# Reviewing an antibody Fv against a bacterial glutaredoxin family protein

This site on a bacterial glutaredoxin family protein mixes acidic and basic side chains with exposed hydrophobic groups, spread across strands, helices and loops. A binder must cover the nonpolar patches without stranding the charges and backbone groups beside them.

Nothing here has been measured in a laboratory: structures and outcomes alike are computed. Numbering is sequential along each chain, not by an antibody scheme.

Target: MWSGDRSASRRSRGSSITNGAGSITGNPRHQVVLYTREGCSLCRTAKAAILAVRRQVAFEFREIDIGWSGELYEEHKHDIPVVEIDGKRAFKHRVDPAVLKERLR

Starting design: VH: QVQLPESGPRLVKPSETLSLTCSVSGESISNKDYAWTWIRQHPGKGLEWIGNIYPKGSTYYSPSLKTRLTISIDTSKNQFYLRLNSATAADTAVYYCARLDLGIEYIGGGLEIDLVWGQGTTVTVSS VL: DIVMTQSPLSLPVTPGEPASISCRSSQSLLTSQGYNRLDWYLQKPGQSPQLLIYLASNRASGVPDRFSGSGSGTYFTLKISRVEAEDVGVYYCMQSLQLPLTFGQGTKVEIK

The predicted pose of the binder on its target:
Amino acid sequence: MWSGDRSASRRSRGSSITNGAGSITGNPRHQVVLYTREGCSLCRTAKAAILAVRRQVAFEFREIDIGWSGELYEEHKHDIPVVEIDGKRAFKHRVDPAVLKERLR
Amino acid sequence: QVQLPESGPRLVKPSETLSLTCSVSGESISNKDYAWTWIRQHPGKGLEWIGNIYPKGSTYYSPSLKTRLTISIDTSKNQFYLRLNSATAADTAVYYCARLDLGIEYIGGGLEIDLVWGQGTTVTVSS
Amino acid sequence: DIVMTQSPLSLPVTPGEPASISCRSSQSLLTSQGYNRLDWYLQKPGQSPQLLIYLASNRASGVPDRFSGSGSGTYFTLKISRVEAEDVGVYYCMQSLQLPLTFGQGTKVEIK
């Protein structure tokens, strides 16, 4: 029997995110969410900036296509790409890598 | 740890309403990054998506079931529900509730998306 | 609706031998972000489906490296390099590009 244990708890983002390797110095690992839409060229640029910072700074990163949810679409449709850090909006339209890096310190 | 047990009557008479509950534990049903999903598996057939409900109560339904289908959510109980009116023998299936991740998560340099399934409950529509 | 077609529908295998399952979609599953919204699930006898491969080629946590996924656009392949007895069950491809979510018919893998 292979170890494909499907315990759902390993994927919960809301309950266990504070104990990563980056917490040794007292700063919990941040959660960065990028809201995108199909066909969004600014979203590709924002993603590249985020991934570039991720090579230097550890954080959790999710990408969400707002076309999947009418609720997310109505929330973000005029502002994409939208970046949230720890559930709070940090950027819209463009991501400055230096500013992102500073906010993740 | 997220758990999604399904519950409800296992035998439904034709023309009556099939009703199921999914009780979510270990995760808030209000998390905007997830959709809450019903999927069924017919005897001798494959899997069929039934519909999604989102934390604020909006829904998307399978076109084939839309006229008979209601999915609802109660965030105070951390539950979501399936109601399928005018049941027929064709509605006999194993019913799964599931969490649908709306995004792509980067973990350890990889991408991971997950549809987390309940254990399933068999509903038989028969006289 | 996006139609998902699997082949073969039945795949008897000898342990230790490779296995290959294909999945075709009626339209491209490739997003502008460079992802193919195609997942593979295994349903072992008496169990719920479990994720094997996500976004065409990524192994889910805990899935042995004998499983691999490939393909892009409208054609995708799941391979098992050396089938083991525990690999029996029904394999499904699923598209997650758009609603309704749709599944292939399933491929039953069994030991012959």

## 1. Heavy I104L and I107G

In CDR-H3, heavy I104 pairs backbone to backbone with target E63, while I107 has no steady contact. The two substitutions together are a probable improvement on the start, and this variant becomes the current lead.

L104 keeps the pairing, and G107 grazes target R54. Glycine may ease the loop's fit, but the contacts offer little explanation.

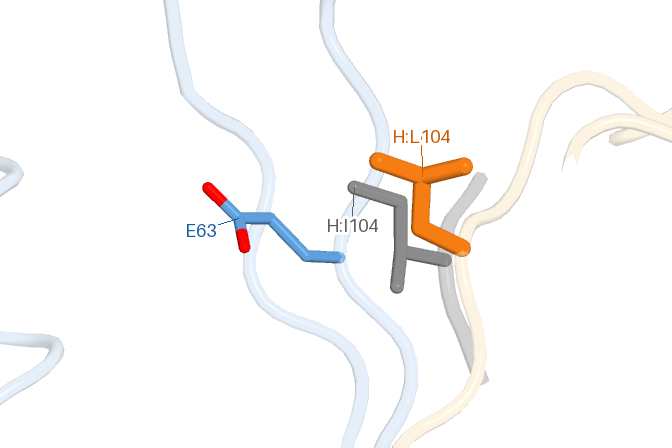
Heavy I104L beside target E63, with the old side chain gray, the new one orange and target residues blue. Each close-up shows one of several predicted models, with close polar atoms joined by dashes; some don't hold up in repeat predictions, and the text doesn't count them.

## 2. Heavy D33F and light L97R

Heavy D33, in CDR-H1, hydrogen-bonds to target Y35 and rests against I64. Light L97, in CDR-L3, only brushes target W68. These substitutions are expected to raise affinity, and both carry forward.

In a shifted pose, F33 lies against target V33, R62 and I64, and R97 forms a salt bridge with target E38. A ring plausibly suits this partly hydrophobic strand surface better than a carboxylate, though the new charge pair may matter as much.

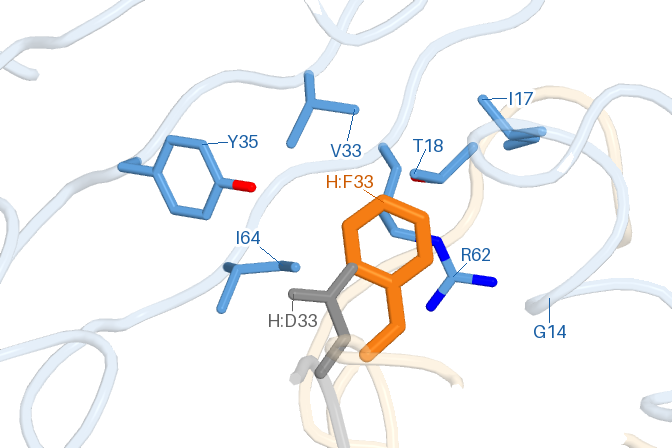
Heavy D33F with target V33, Y35, R62 and I64.

## 3. Heavy G103A and light L101R

The backbone of heavy G103 hydrogen-bonds to target R62, and light L101, in CDR-L3, sits against target W68. This variant's predicted affinity is far lower than the current lead's, so it is dropped.

The pose moves, A103 merely grazes the target strand, and R101 finds no steady partner. Heavy Y106 also loses its backbone pairing with target F61. Replacing a hydrophobic neighbor of W68 with a charge is a plausible cause, though not isolated.

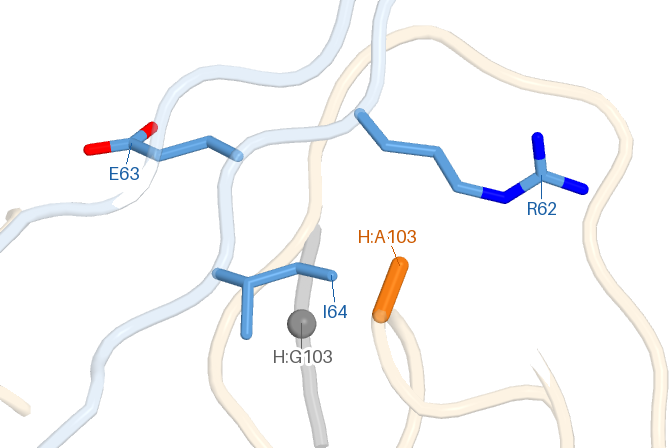
Heavy G103A with target R62, E63 and I64.

## 4. Heavy E27D, F33L and L102Q

Heavy E27 has no steady contact, F33 covers target V33, R62 and I64, and L102 leans on target W68. As modelled, this variant engages the target far less tightly than the current lead, which stands.

D27 gains a salt bridge with target R11, but L33 no longer reaches V33, and Q102 leaves W68 for I64. The smaller side chain at 33 may cover the strand surface too poorly, although the substitutions cannot be separated here.

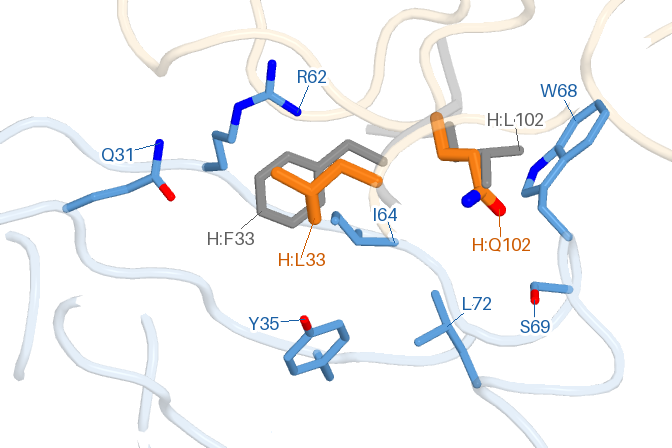
Heavy F33L and L102Q with target Y35, R62, I64 and W68.

## 5. Heavy G109A, light S32N and light Q98N

Heavy G109 has no steady partner. Light S32, in CDR-L1, hydrogen-bonds through its backbone to target E38, and light Q98 brushes target W68. The set is a probable wash and is not kept.

N32 trades that bond for packing against E38, while A109 and N98 contribute little contact. Losses and gains in the shifted pose may cancel.

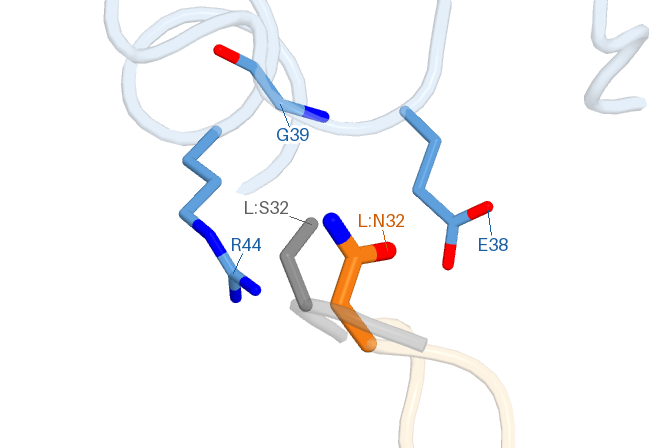
Light S32N with target E38, G39 and R44.

## 6. Heavy L104I and E105R

Heavy L104 holds the backbone pairing with target E63, and E105 only grazes target F61 and R62. These substitutions are expected to raise affinity, and the variant becomes the current lead.

I104 preserves the pairing, and R105 lies against target R62 despite their like charges. As the pose adjusts, heavy Y106 gains a hydrogen bond to target E63, and light Y35 one to target K47. Packing and these new bonds may outweigh the repulsion.

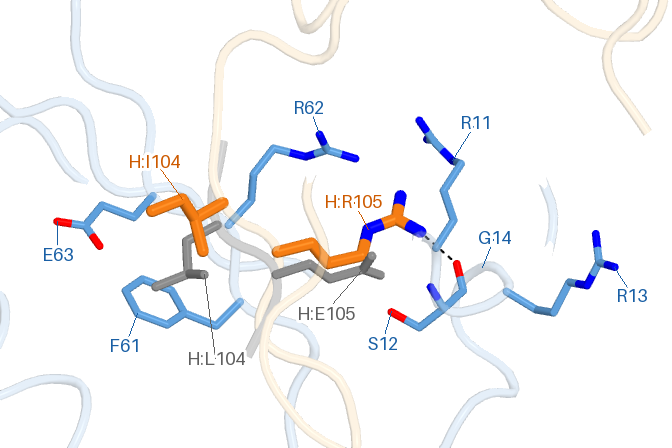
Heavy E105R and L104I with target F61, R62 and E63.

## 7. Heavy P55S, G103A and G108A, with light Y35H

Heavy P55, in CDR-H2, brushes target E71, G103 grazes target E63 and I64, and G108 has no steady contact. Light Y35 hydrogen-bonds to target K47. Predicted affinity is higher than the current lead's, and all four substitutions carry forward.

The pose shifts, with A103 against target R62 and I64 and light H35 bonding to both K47 and E63. Histidine can donate and accept, which suits that mixed pair. S55 and A108 add no firm contact. G103A is evidently tolerable here, so variant 3's decline probably reflects light L101R or its different background.

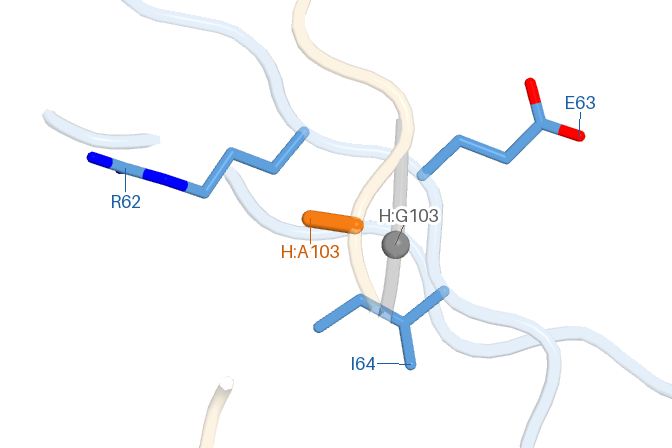
Heavy G103A beside target R62, E63 and I64.

## 8. Heavy L100F and D101N

Heavy L100 lightly touches target W68, and D101 has no steady contact in the current lead. The variant is predicted to bind about as tightly as the lead and is not kept.

F100 settles against W68, and N101 remains unengaged. Heavy F33 loses contact with target Y35, perhaps offsetting the added packing.

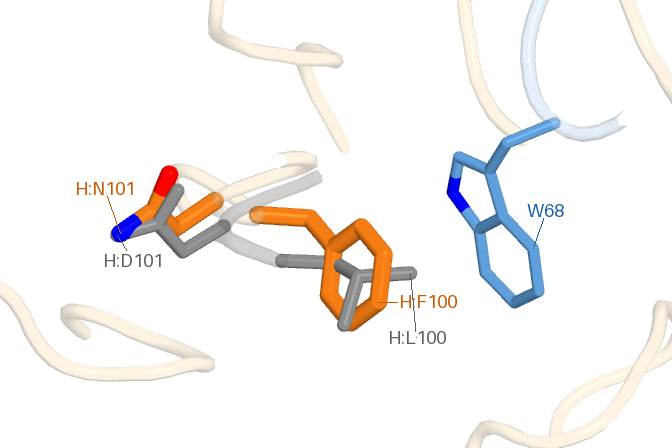
Heavy L100F and D101N with target W68.

## 9. Heavy K32Q and Y106R

Heavy K32 forms a salt bridge with target E84. Heavy Y106 lies against target L51 and F61 and hydrogen-bonds to E63, while its backbone bonds to R54 and F61. Together the substitutions are a probable large impairment, and the current lead stands.

The pose changes. Q32 bonds to target Y35 but loses the salt bridge, and R106 only skims target R11, F61 and R62. Arginine seems ill suited to a hydrophobic site flanked by basic residues, though either loss could contribute.

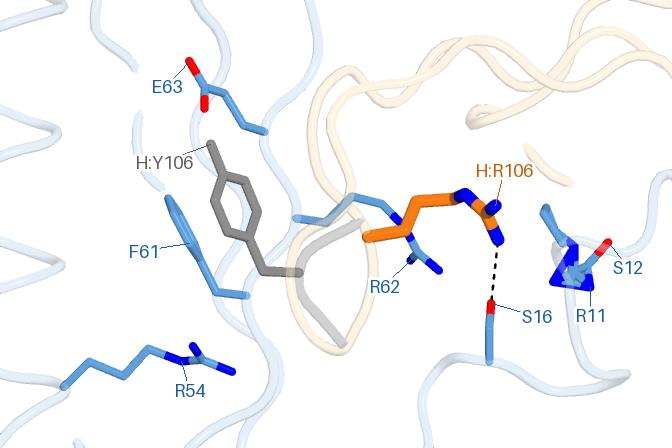
Heavy Y106R with target R11, R54, F61, R62 and E63.

## 10. Heavy K32V, Y54N and G107W, with light S96L

Heavy K32 pairs with target E84, and G107 grazes target R54. Heavy Y54 lies against target W68 and S69 and bonds to the W68 backbone, while light S96 also contacts W68. These substitutions are expected to lower affinity sharply, and none is kept.

In the altered pose, V32 meets target Q31, N54 loses steady contact and L96 only brushes W68. W107 packs against target L51 and R54, but heavy F33 leaves target Y35 and I64. Losing several anchors together probably outweighs the new packing.

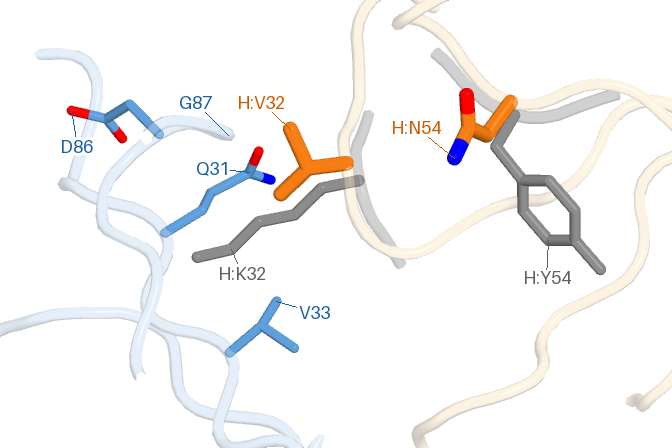
Heavy K32V and Y54N with target Q31, V33, D86 and G87, the old binder laid onto the new pose.

## 11. Heavy A103G and I104F

Heavy A103 rests on target R62 and I64, and I104 pairs with the target E63 backbone. Predicted affinity is lower than the current lead's, so the variant is dropped.

F104 keeps the pairing and adds packing on E63, but G103 only grazes the strand. The pose shifts, and light Q33 loses contacts with target K47 and E63. The missing methyl, the bulkier ring or both may unsettle the fit.

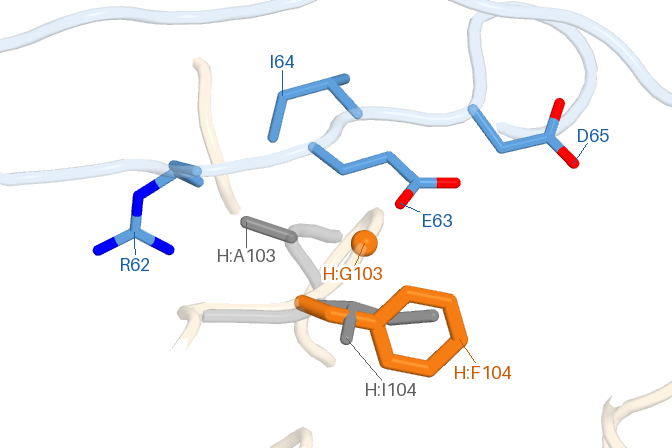
Heavy I104F and A103G with target R62, E63, I64 and D65.

## 12. Heavy L100F, A108G and L115R

Heavy L100 brushes target W68, while A108 and L115 have no steady contact. This variant is modelled to engage the target more tightly and becomes the current lead.

None of the new residues makes steady contact, although heavy Y60 gains packing on target S69. The contacts do not explain the gain. Since L100F also appears in the neutral variant 8, an indirect effect of its companions is possible.

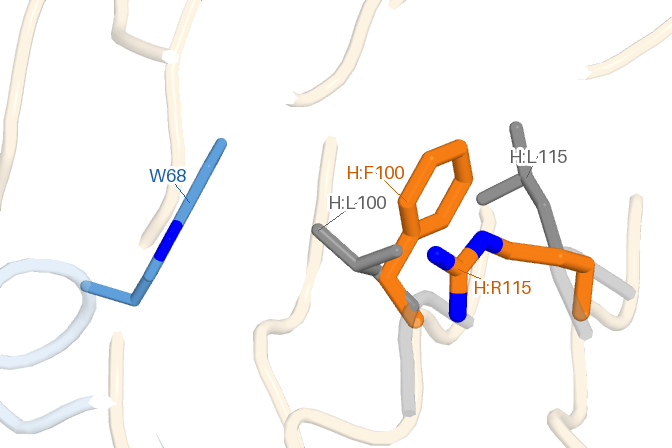
Heavy L115R and L100F with target W68.

## 13. Heavy L102Q and R105K

Heavy L102 lightly touches target residues including I64, W68 and S69, and R105 lies against target R62. The pair is a probable wash, leaving the current lead in place.

Q102 packs on target S69, and K105 keeps the R62 contact while adding a salt bridge with target E60. Lost packing around W68 may offset this. Glutamine's tolerance here points tentatively toward F33L as variant 4's problem.

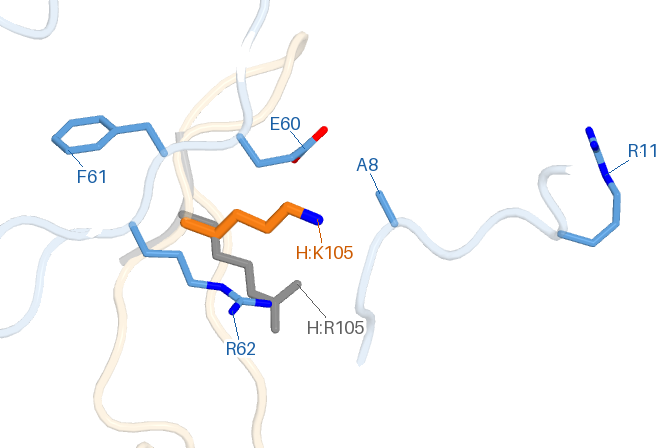
Heavy R105K with target E60, F61 and R62.

## 14. Heavy G108D and I113T

Neither CDR-H3 residue has a steady target contact. The substitutions are expected to leave affinity about intact and are not kept.

D108 and T113 also stay unengaged despite a shift in pose, which probably explains why added polarity matters little.

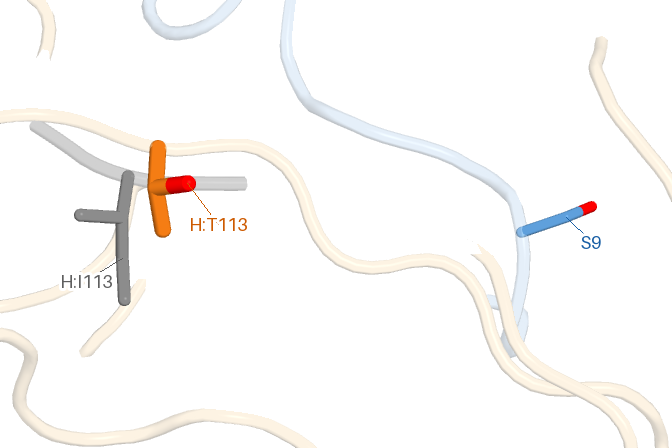
Heavy I113T with target S9.

## What this target wants

Variant 12 is the best design overall, predicted to be far better than the start, with a confidently modelled interface.

Final design: VH: QVQLPESGPRLVKPSETLSLTCSVSGESISNKFYAWTWIRQHPGKGLEWIGNIYSKGSTYYSPSLKTRLTISIDTSKNQFYLRLNSATAADTAVYYCARFDLAIRYGGGGLEIDRVWGQGTTVTVSS VL: DIVMTQSPLSLPVTPGEPASISCRSSQSLLTSQGHNRLDWYLQKPGQSPQLLIYLASNRASGVPDRFSGSGSGTYFTLKISRVEAEDVGVYYCMQSRQLPLTFGQGTKVEIK

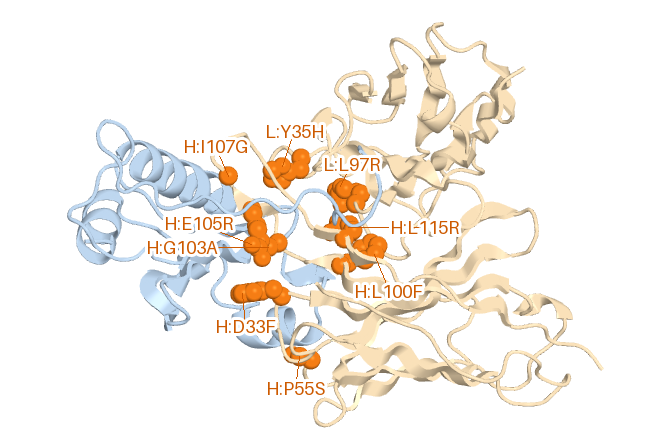
The final complex, with the target pale blue, the binder pale orange and side chains that differ from the start as orange spheres.

Because substitutions come in groups, preferences at single positions remain inferences. The predictions favor CDR-H3 pairing with the target strand at F61 and E63. That means alanine at heavy 103, an aliphatic residue at 104, arginine or lysine at 105, tyrosine at 106 and glycine at 107. Heavy F33 supplies an aromatic cover for target V33, Y35 and I64.

Around target W68, they favor aromatic heavy Y54 and Y60 and hydrophobic light L99 and L101. Basic heavy K32 and light R97 meet target E84 and E38. Hydrogen bonds link light H35 to target K47 and E63, and heavy 56–58 to target E71. Light framework residues also pack on target W2, a contact no substitution tests directly.

The predictions disfavor variants that shrink the rings at heavy 33 or 54, remove the charge at heavy 32, enlarge heavy 104 or 107 to aromatics, or put arginine at heavy 106 or light 101. An added salt bridge does not reliably compensate for lost packing.